Mutating a minibinder against a DUF1257 domain-containing protein

Target, a bacterial DUF1257 domain-containing protein: MSHYSEVMIELTDEGCLVAALGRLGFKGKVEVHREAQPLYGYQGDVRAQKAHIIIRQQHVGRAANDLGFERQPDGKYRVWVSDYDQKYNKYNDAWMGRLKQAYGVEKARAEARKKGYRVSEQKLDDGRIRLVMRR

Starting binder: MEEIKLDIGFKISPKEFKEYLEMIKKNSDEELKDFFKEYGFKNKEELIEKLKKDAKENGPYALINLFILLIVLDVRYFGELFR

In silico complex, binder last:
Amino acid sequence: MSHYSEVMIELTDEGCLVAALGRLGFKGKVEVHREAQPLYGYQGDVRAQKAHIIIRQQHVGRAANDLGFERQPDGKYRVWVSDYDQKYNKYNDAWMGRLKQAYGVEKARAEARKKGYRVSEQKLDDGRIRLVMRR
Amino acid sequence: MEEIKLDIGFKISPKEFKEYLEMIKKNSDEELKDFFKEYGFKNKEELIEKLKKDAKENGPYALINLFILLIVLDVRYFGELFR
């Protein structure tokens, strides 16, 4: 049984977080719950950890456990990633960086639209995402 | 016609972090008051302390979140800096 590790993230906007997960390949594969729901391990076993945003194990990888995002009282999310999935399915620090980048793109697009900008984006050769905002 | 370009990375260097801190310091508390209200900061000092703490504890990936908050603070300021 692989144990869950806690990862704290400074992301607070649920819509942008779900959209960011969509950018990482989970479009249509993200459960969003008003009440925290239990996570399940590879064997179908219920874990002690709960989350409001869940990617179920069949979408996470081979022999995977559920990936969870649990909203905290301060509005930030606590991420539950199993040790197995960090190591063998590459849900590691680099993946977290890509999630935060995708969230940032979605948040920046949302804020720019509120201010009346049309937004286009381009992926740069070094992995950065360029937003061009016009109004 | 106004056009602003922003490049969003998945990490930020110590040099880039220092540059963003100096950019924030150039703003008055009054200029940032709507940002403070929206994101729950009392003043510029609290914001800067939060950014430094996050950089120390979380490294470059955590700073992307704070960088995004800086981008959404005022797109105009960032556009002027990158022209």

All structures and binding effects here are computed predictions, not measurements.

The first variant is I8W/F10Q, with the starting binder as the reference. Strand residue I8 packs on target V105 and L131 and makes backbone hydrogen bonds to Q101 and I129; loop residue F10 lies against target G97, R98 and Q101. Predicted call: reduces binding. No reliable pose emerges. Tryptophan may be too bulky here, but the mutations cannot be separated.

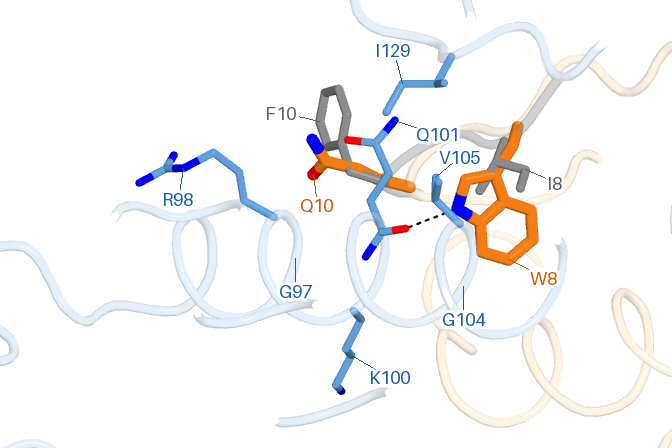
I8W/F10Q near target Q101, V105 and I129, with old side chains gray, new ones orange and target residues blue. Dashes in these pictures mark polar contacts in a single prediction; the discussion ignores those that don't recur across predictions.

L73, in the binder's fourth helix, has no lasting target contact. What the L73->F variant does to predicted binding is essentially nothing. The phenylalanine finds no partner either, so the reference stays.

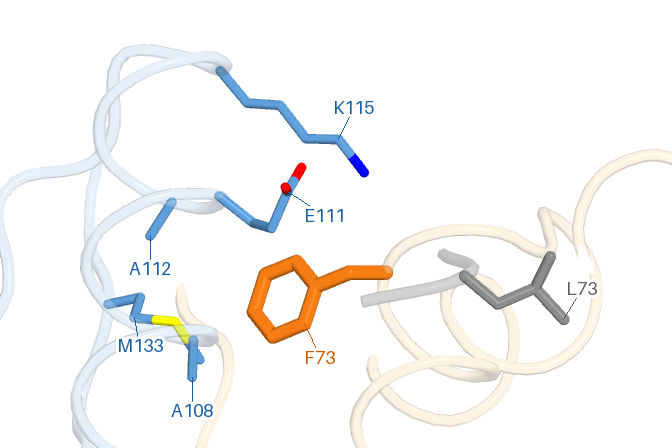
L73->F with target A108, E111 and M133.

Binder D74, next along, also stays clear of the target. If D74->P were made, binding would probably be unchanged. Proline adds no contact, and although it usually strains a helix, no penalty shows.

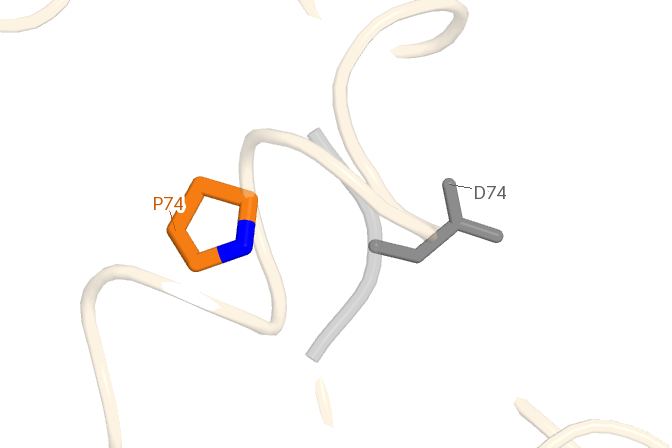
D74->P, old binder overlaid on the new pose, with no target residue close enough to draw.

In K50R/I71F, the third helix's K50 starts out salt-bridged to target E10 and near target K76, while I71 rests on target A108. Relative to the reference, the pair seems to leave predicted complex formation unaffected. R50 loses the bridge, and F71 packs on target M133 instead. Losses and gains may cancel; neither mutation is kept.

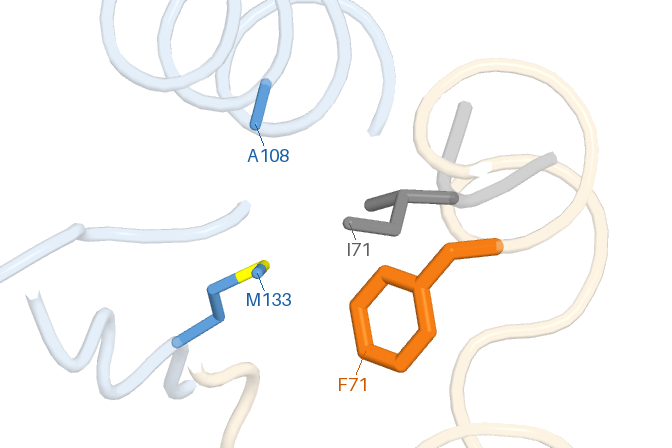
I71->F with target A108 and M133.

Next is F10->D alone, replacing the ring that lies on target G97, R98 and Q101. Predicted call: enhances binding. D10 touches only G97, and binder D54 no longer sits near the like-charged target E10. A small polar residue may suit this loop better, though the contacts do not establish why. This becomes the reference.

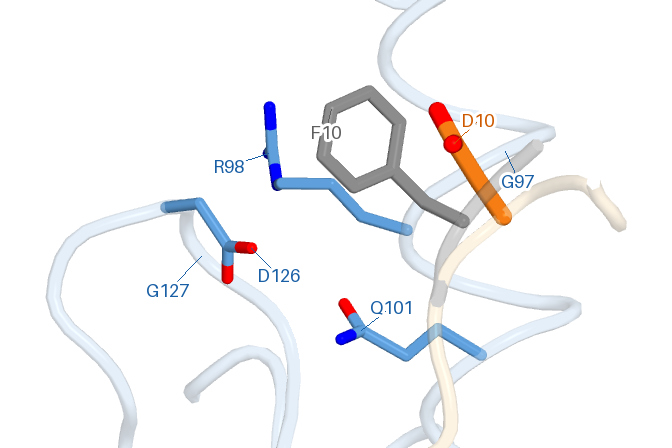
F10->D with target G97, R98 and Q101.

I64M/V75E changes a loop residue packed on target K100 and a helix residue nestled against target A108, E111 and A112. What this variant does to predicted binding is reduce it. The pose shifts, M64 loses K100, E75 pairs with target R135, and binder I68 leaves target L11 and Y103. A carboxylate plausibly fits poorly beside two alanines and a glutamate, though M64 may contribute. The reference stays.

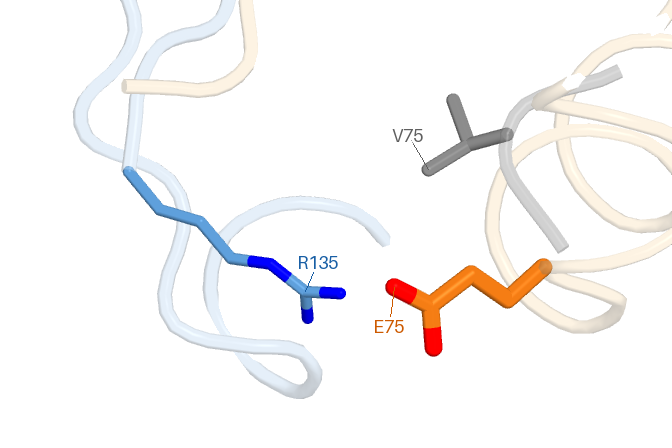
V75->E with target R135, old binder overlaid on the new pose.

Binder I48, in the third helix, has no steady partner on the target. If I48->L were made, binding would probably be untouched. Leucine also stays off the interface. Elsewhere, binder V72 gains target E111 and I68 loses target L11, with no net benefit.

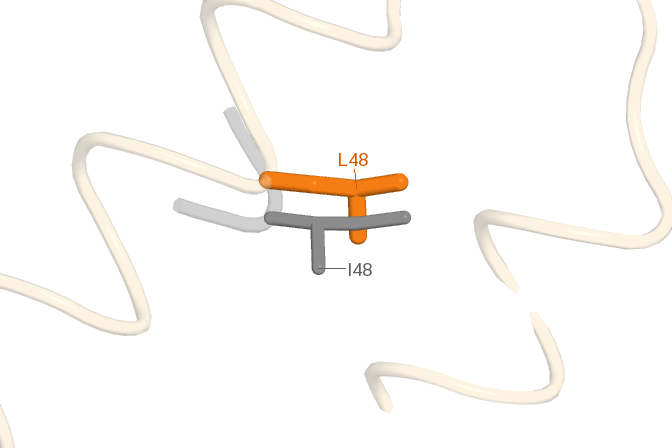
I48->L, with no target residue close enough to draw.

Before I8Y/Y61G/N65H, I8 packs on target Q101, V105 and L131, Y61 has no steady contact, and N65 grazes target E10. Relative to the reference, the trio seems to disfavor predicted complex formation. Y8 adds target G104 but loses the backbone hydrogen bond to Q101. G61 brushes target K100, and H65 hydrogen-bonds to target E10. Both variants with a ring at position 8 fare worse, suggesting crowding, but neither isolates it. The trio is dropped.

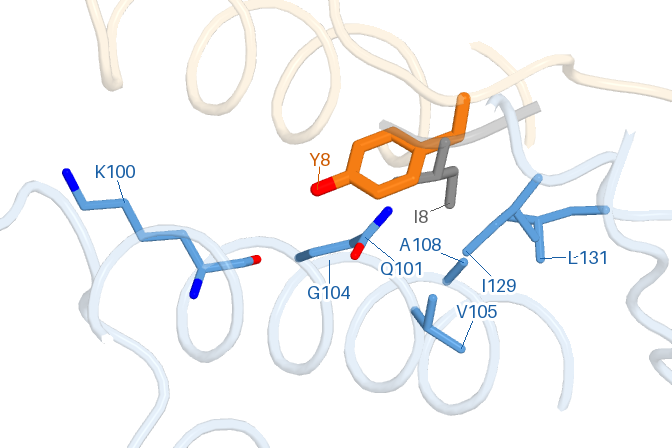
I8->Y with target Q101, G104, V105 and L131.

Y61F/I64S alters the loop where Y61 is free of the target and I64 packs on target K100. Predicted call: enhances binding. F61 remains free and S64 only skims K100, while binder M1 gains a backbone hydrogen bond to target R135 and I8 reaches target G104. The binder may settle better along its strand, though neither mutation can claim the credit. Both enter the reference.

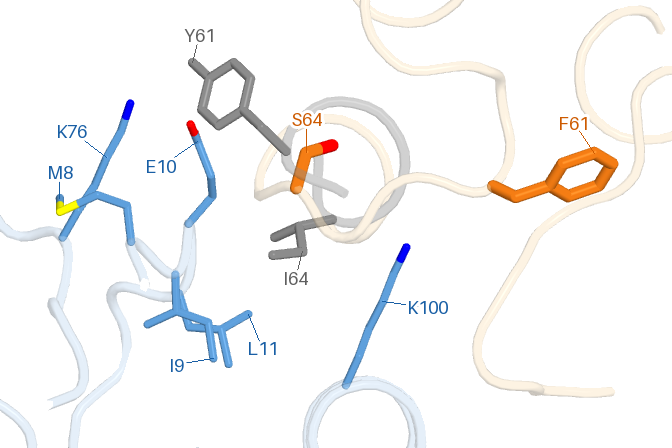
Y61F/I64S with target E10, L11 and K100.

D74->Y revisits a helix position with no target contact. What this variant does to predicted binding is improve it. Y74 makes no steady contact either, and binder M1 and L6 lose their links to target R135 and M133, respectively. The contacts do not explain the gain. Y74 is carried forward.

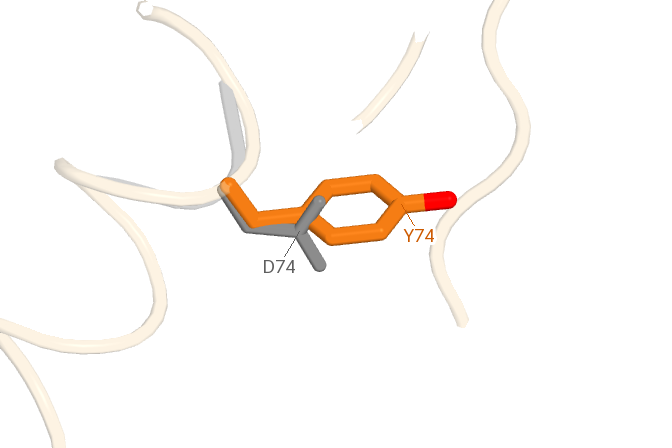
D74->Y, with no target residue close enough to draw.

Binder loop residue L63 just brushes target K100. If L63->V were made, binding would probably be unchanged. Valine packs more closely on the lysine, apparently to little effect, so L63 stays.

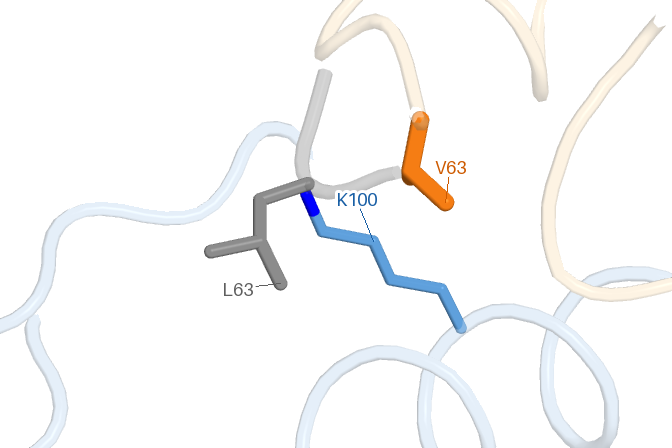
L63->V with target K100, old binder overlaid on the new pose.

In D7W/F61D, D7 begins against target L124 and salt-bridged to R128 and R130; F61 has no target partner. Relative to the reference, the pair seems to leave predicted complex formation unaffected. W7 packs on both arginines, and D61 stays unengaged. A ring lying against arginines may make up for the lost bridges. Neither is kept.

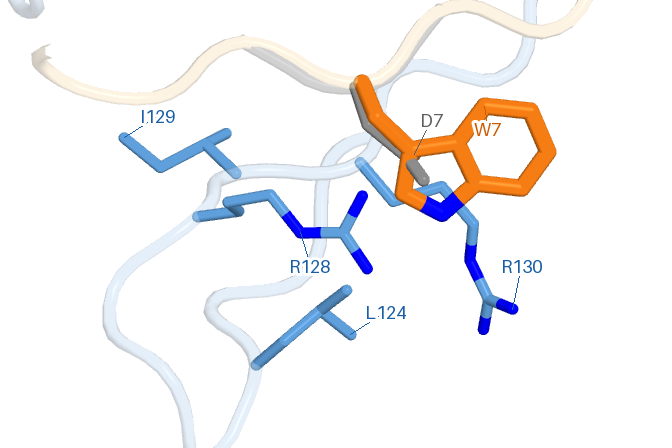
D7->W with target L124, R128 and R130.

F61E/S64I/E80D changes the unengaged F61, the S64 that skims target K100, and loop residue E80, which salt-bridges to target R135. Predicted call: reduces binding. I64 packs on K100 again, while E61 and D80 hold no steady contact. Undoing the serine or losing the bridge could be responsible. The reference stays.

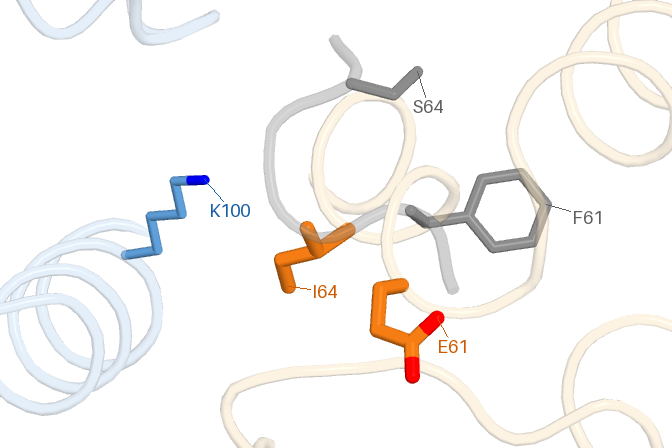
S64I/F61E with target K100, old binder overlaid on the new pose.

For E3F/R76Y, strand residue E3 packs on target V132 and salt-bridges to R134. Helix residue R76 salt-bridges to target E111 and makes a backbone hydrogen bond to K115. What this variant does to predicted binding is reduce it sharply. F3 still packs on V132 and R134, Y76 merely rests on K115, and binder I71 and V75 lose target G104 and A108. With both bridges gone, the helix appears to loosen. The pair is dropped.

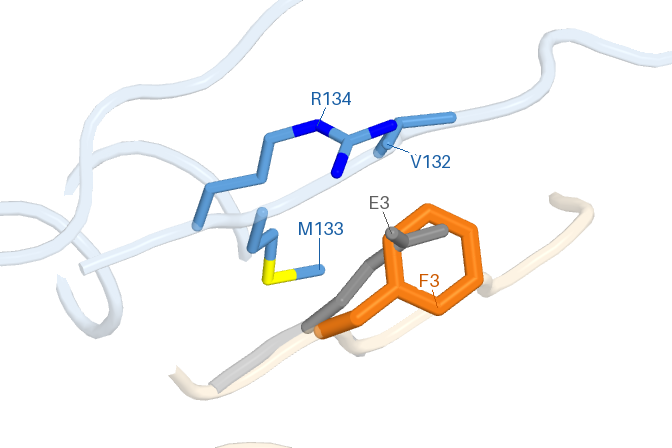
E3->F with target V132, M133 and R134.

Now E80->D comes alone, shortening the acid paired with target R135. If it were made, binding would probably be untouched. D80 keeps that bridge, adds another to target K115 and hydrogen-bonds to Y117. Such exposed contacts may be worth little, and the earlier triple's loss is unlikely to stem from D80 alone. E80 stays.

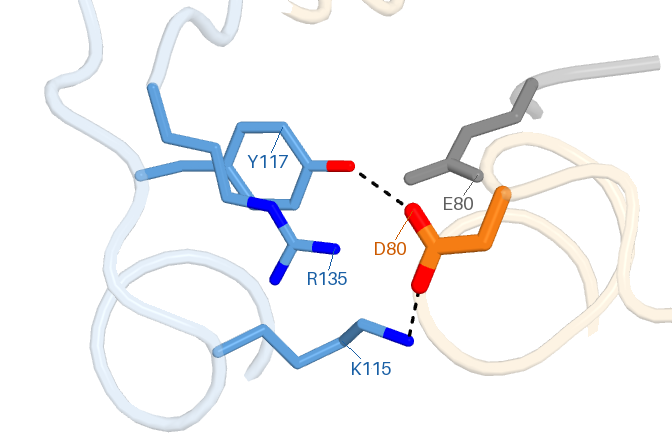
E80->D with target K115, Y117 and R135.

L6I/R76N alters L6, whose backbone pairs with target L131, and R76, which holds target E111 and K115. Relative to the reference, the pair seems to disfavor predicted complex formation. I6 keeps the pairing and packs on target L131 and M133. N76 touches K115 but offers E111 only a hydrogen bond. Both variants lacking R76 lose ground, which points to its salt bridge without proving the case. The reference stays.

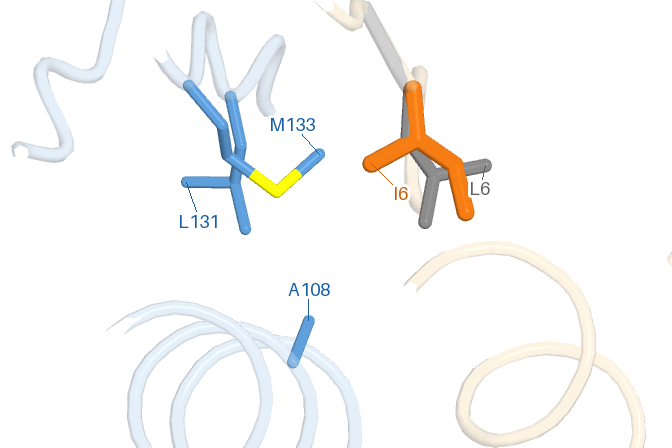
L6->I with target A108, L131 and M133.

E2F/E3W/K5L removes three charges from the binder's strand. E2 packs on target Y117 and salt-bridges to R135, E3 packs on target V132 and salt-bridges to R134, and K5 touches target V132. Predicted call: enhances binding. F2 lies on Y117 and R135 with its backbone pairing intact, W3 covers V132 and R134, and L5 packs on target R130. Binder V75 gains a backbone hydrogen bond to target K115, and E80 packs on Y117. Broad nonpolar faces may suit these arginines' long side chains. Since a ring is accepted at position 3, R76->Y looks the likelier cause of the earlier sharp drop. All three are kept.

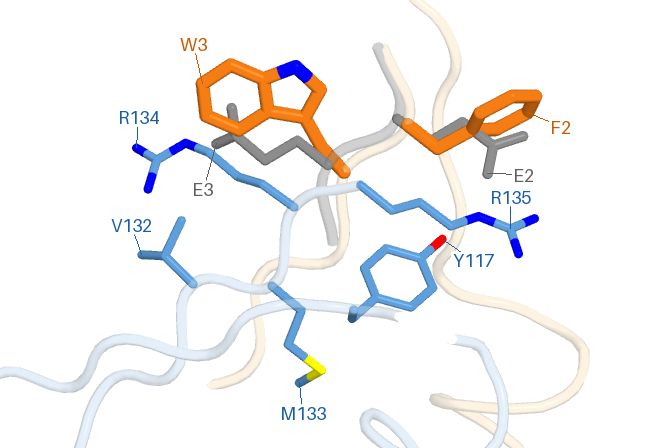
E2F/E3W with target Y117, V132, R134 and R135.

This last variant is the best overall. It carries E2F/E3W/K5L/F10D/Y61F/I64S/D74Y and is predicted to bind far better than the start, with a confidently modelled interface.

Final binder: MFWILLDIGDKISPKEFKEYLEMIKKNSDEELKDFFKEYGFKNKEELIEKLKKDAKENGPFALSNLFILLIVLYVRYFGELFR

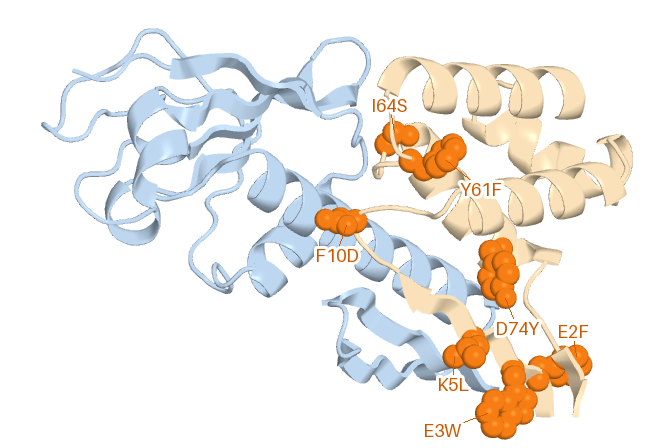
The final complex, target pale blue and binder pale orange, with changed side chains as orange spheres.

The predictions favor a binder strand whose backbone at positions 2, 4, 6 and 8 pairs with target R135, M133, L131 and I129. Along it, they favor aromatics at 2 and 3 and leucine at 5, tested together, over the target's Y117, V132 and arginines. Isoleucine suits position 8 against target V105, position 7 accepts aspartate or tryptophan, and aspartate beats phenylalanine at 10.

On the binder's fourth helix, the favored designs keep aliphatic I68, I71, V72 and V75 against the target helix from Y103 to A112, with R76 paired to target E111. An acid at 80 meets target R135. The F61/S64 pair and Y74 help for reasons the contacts leave unclear. Best avoided, though each was seen only alongside other mutations, are large rings at 8, an acid at 75 and loss of the arginine at 76.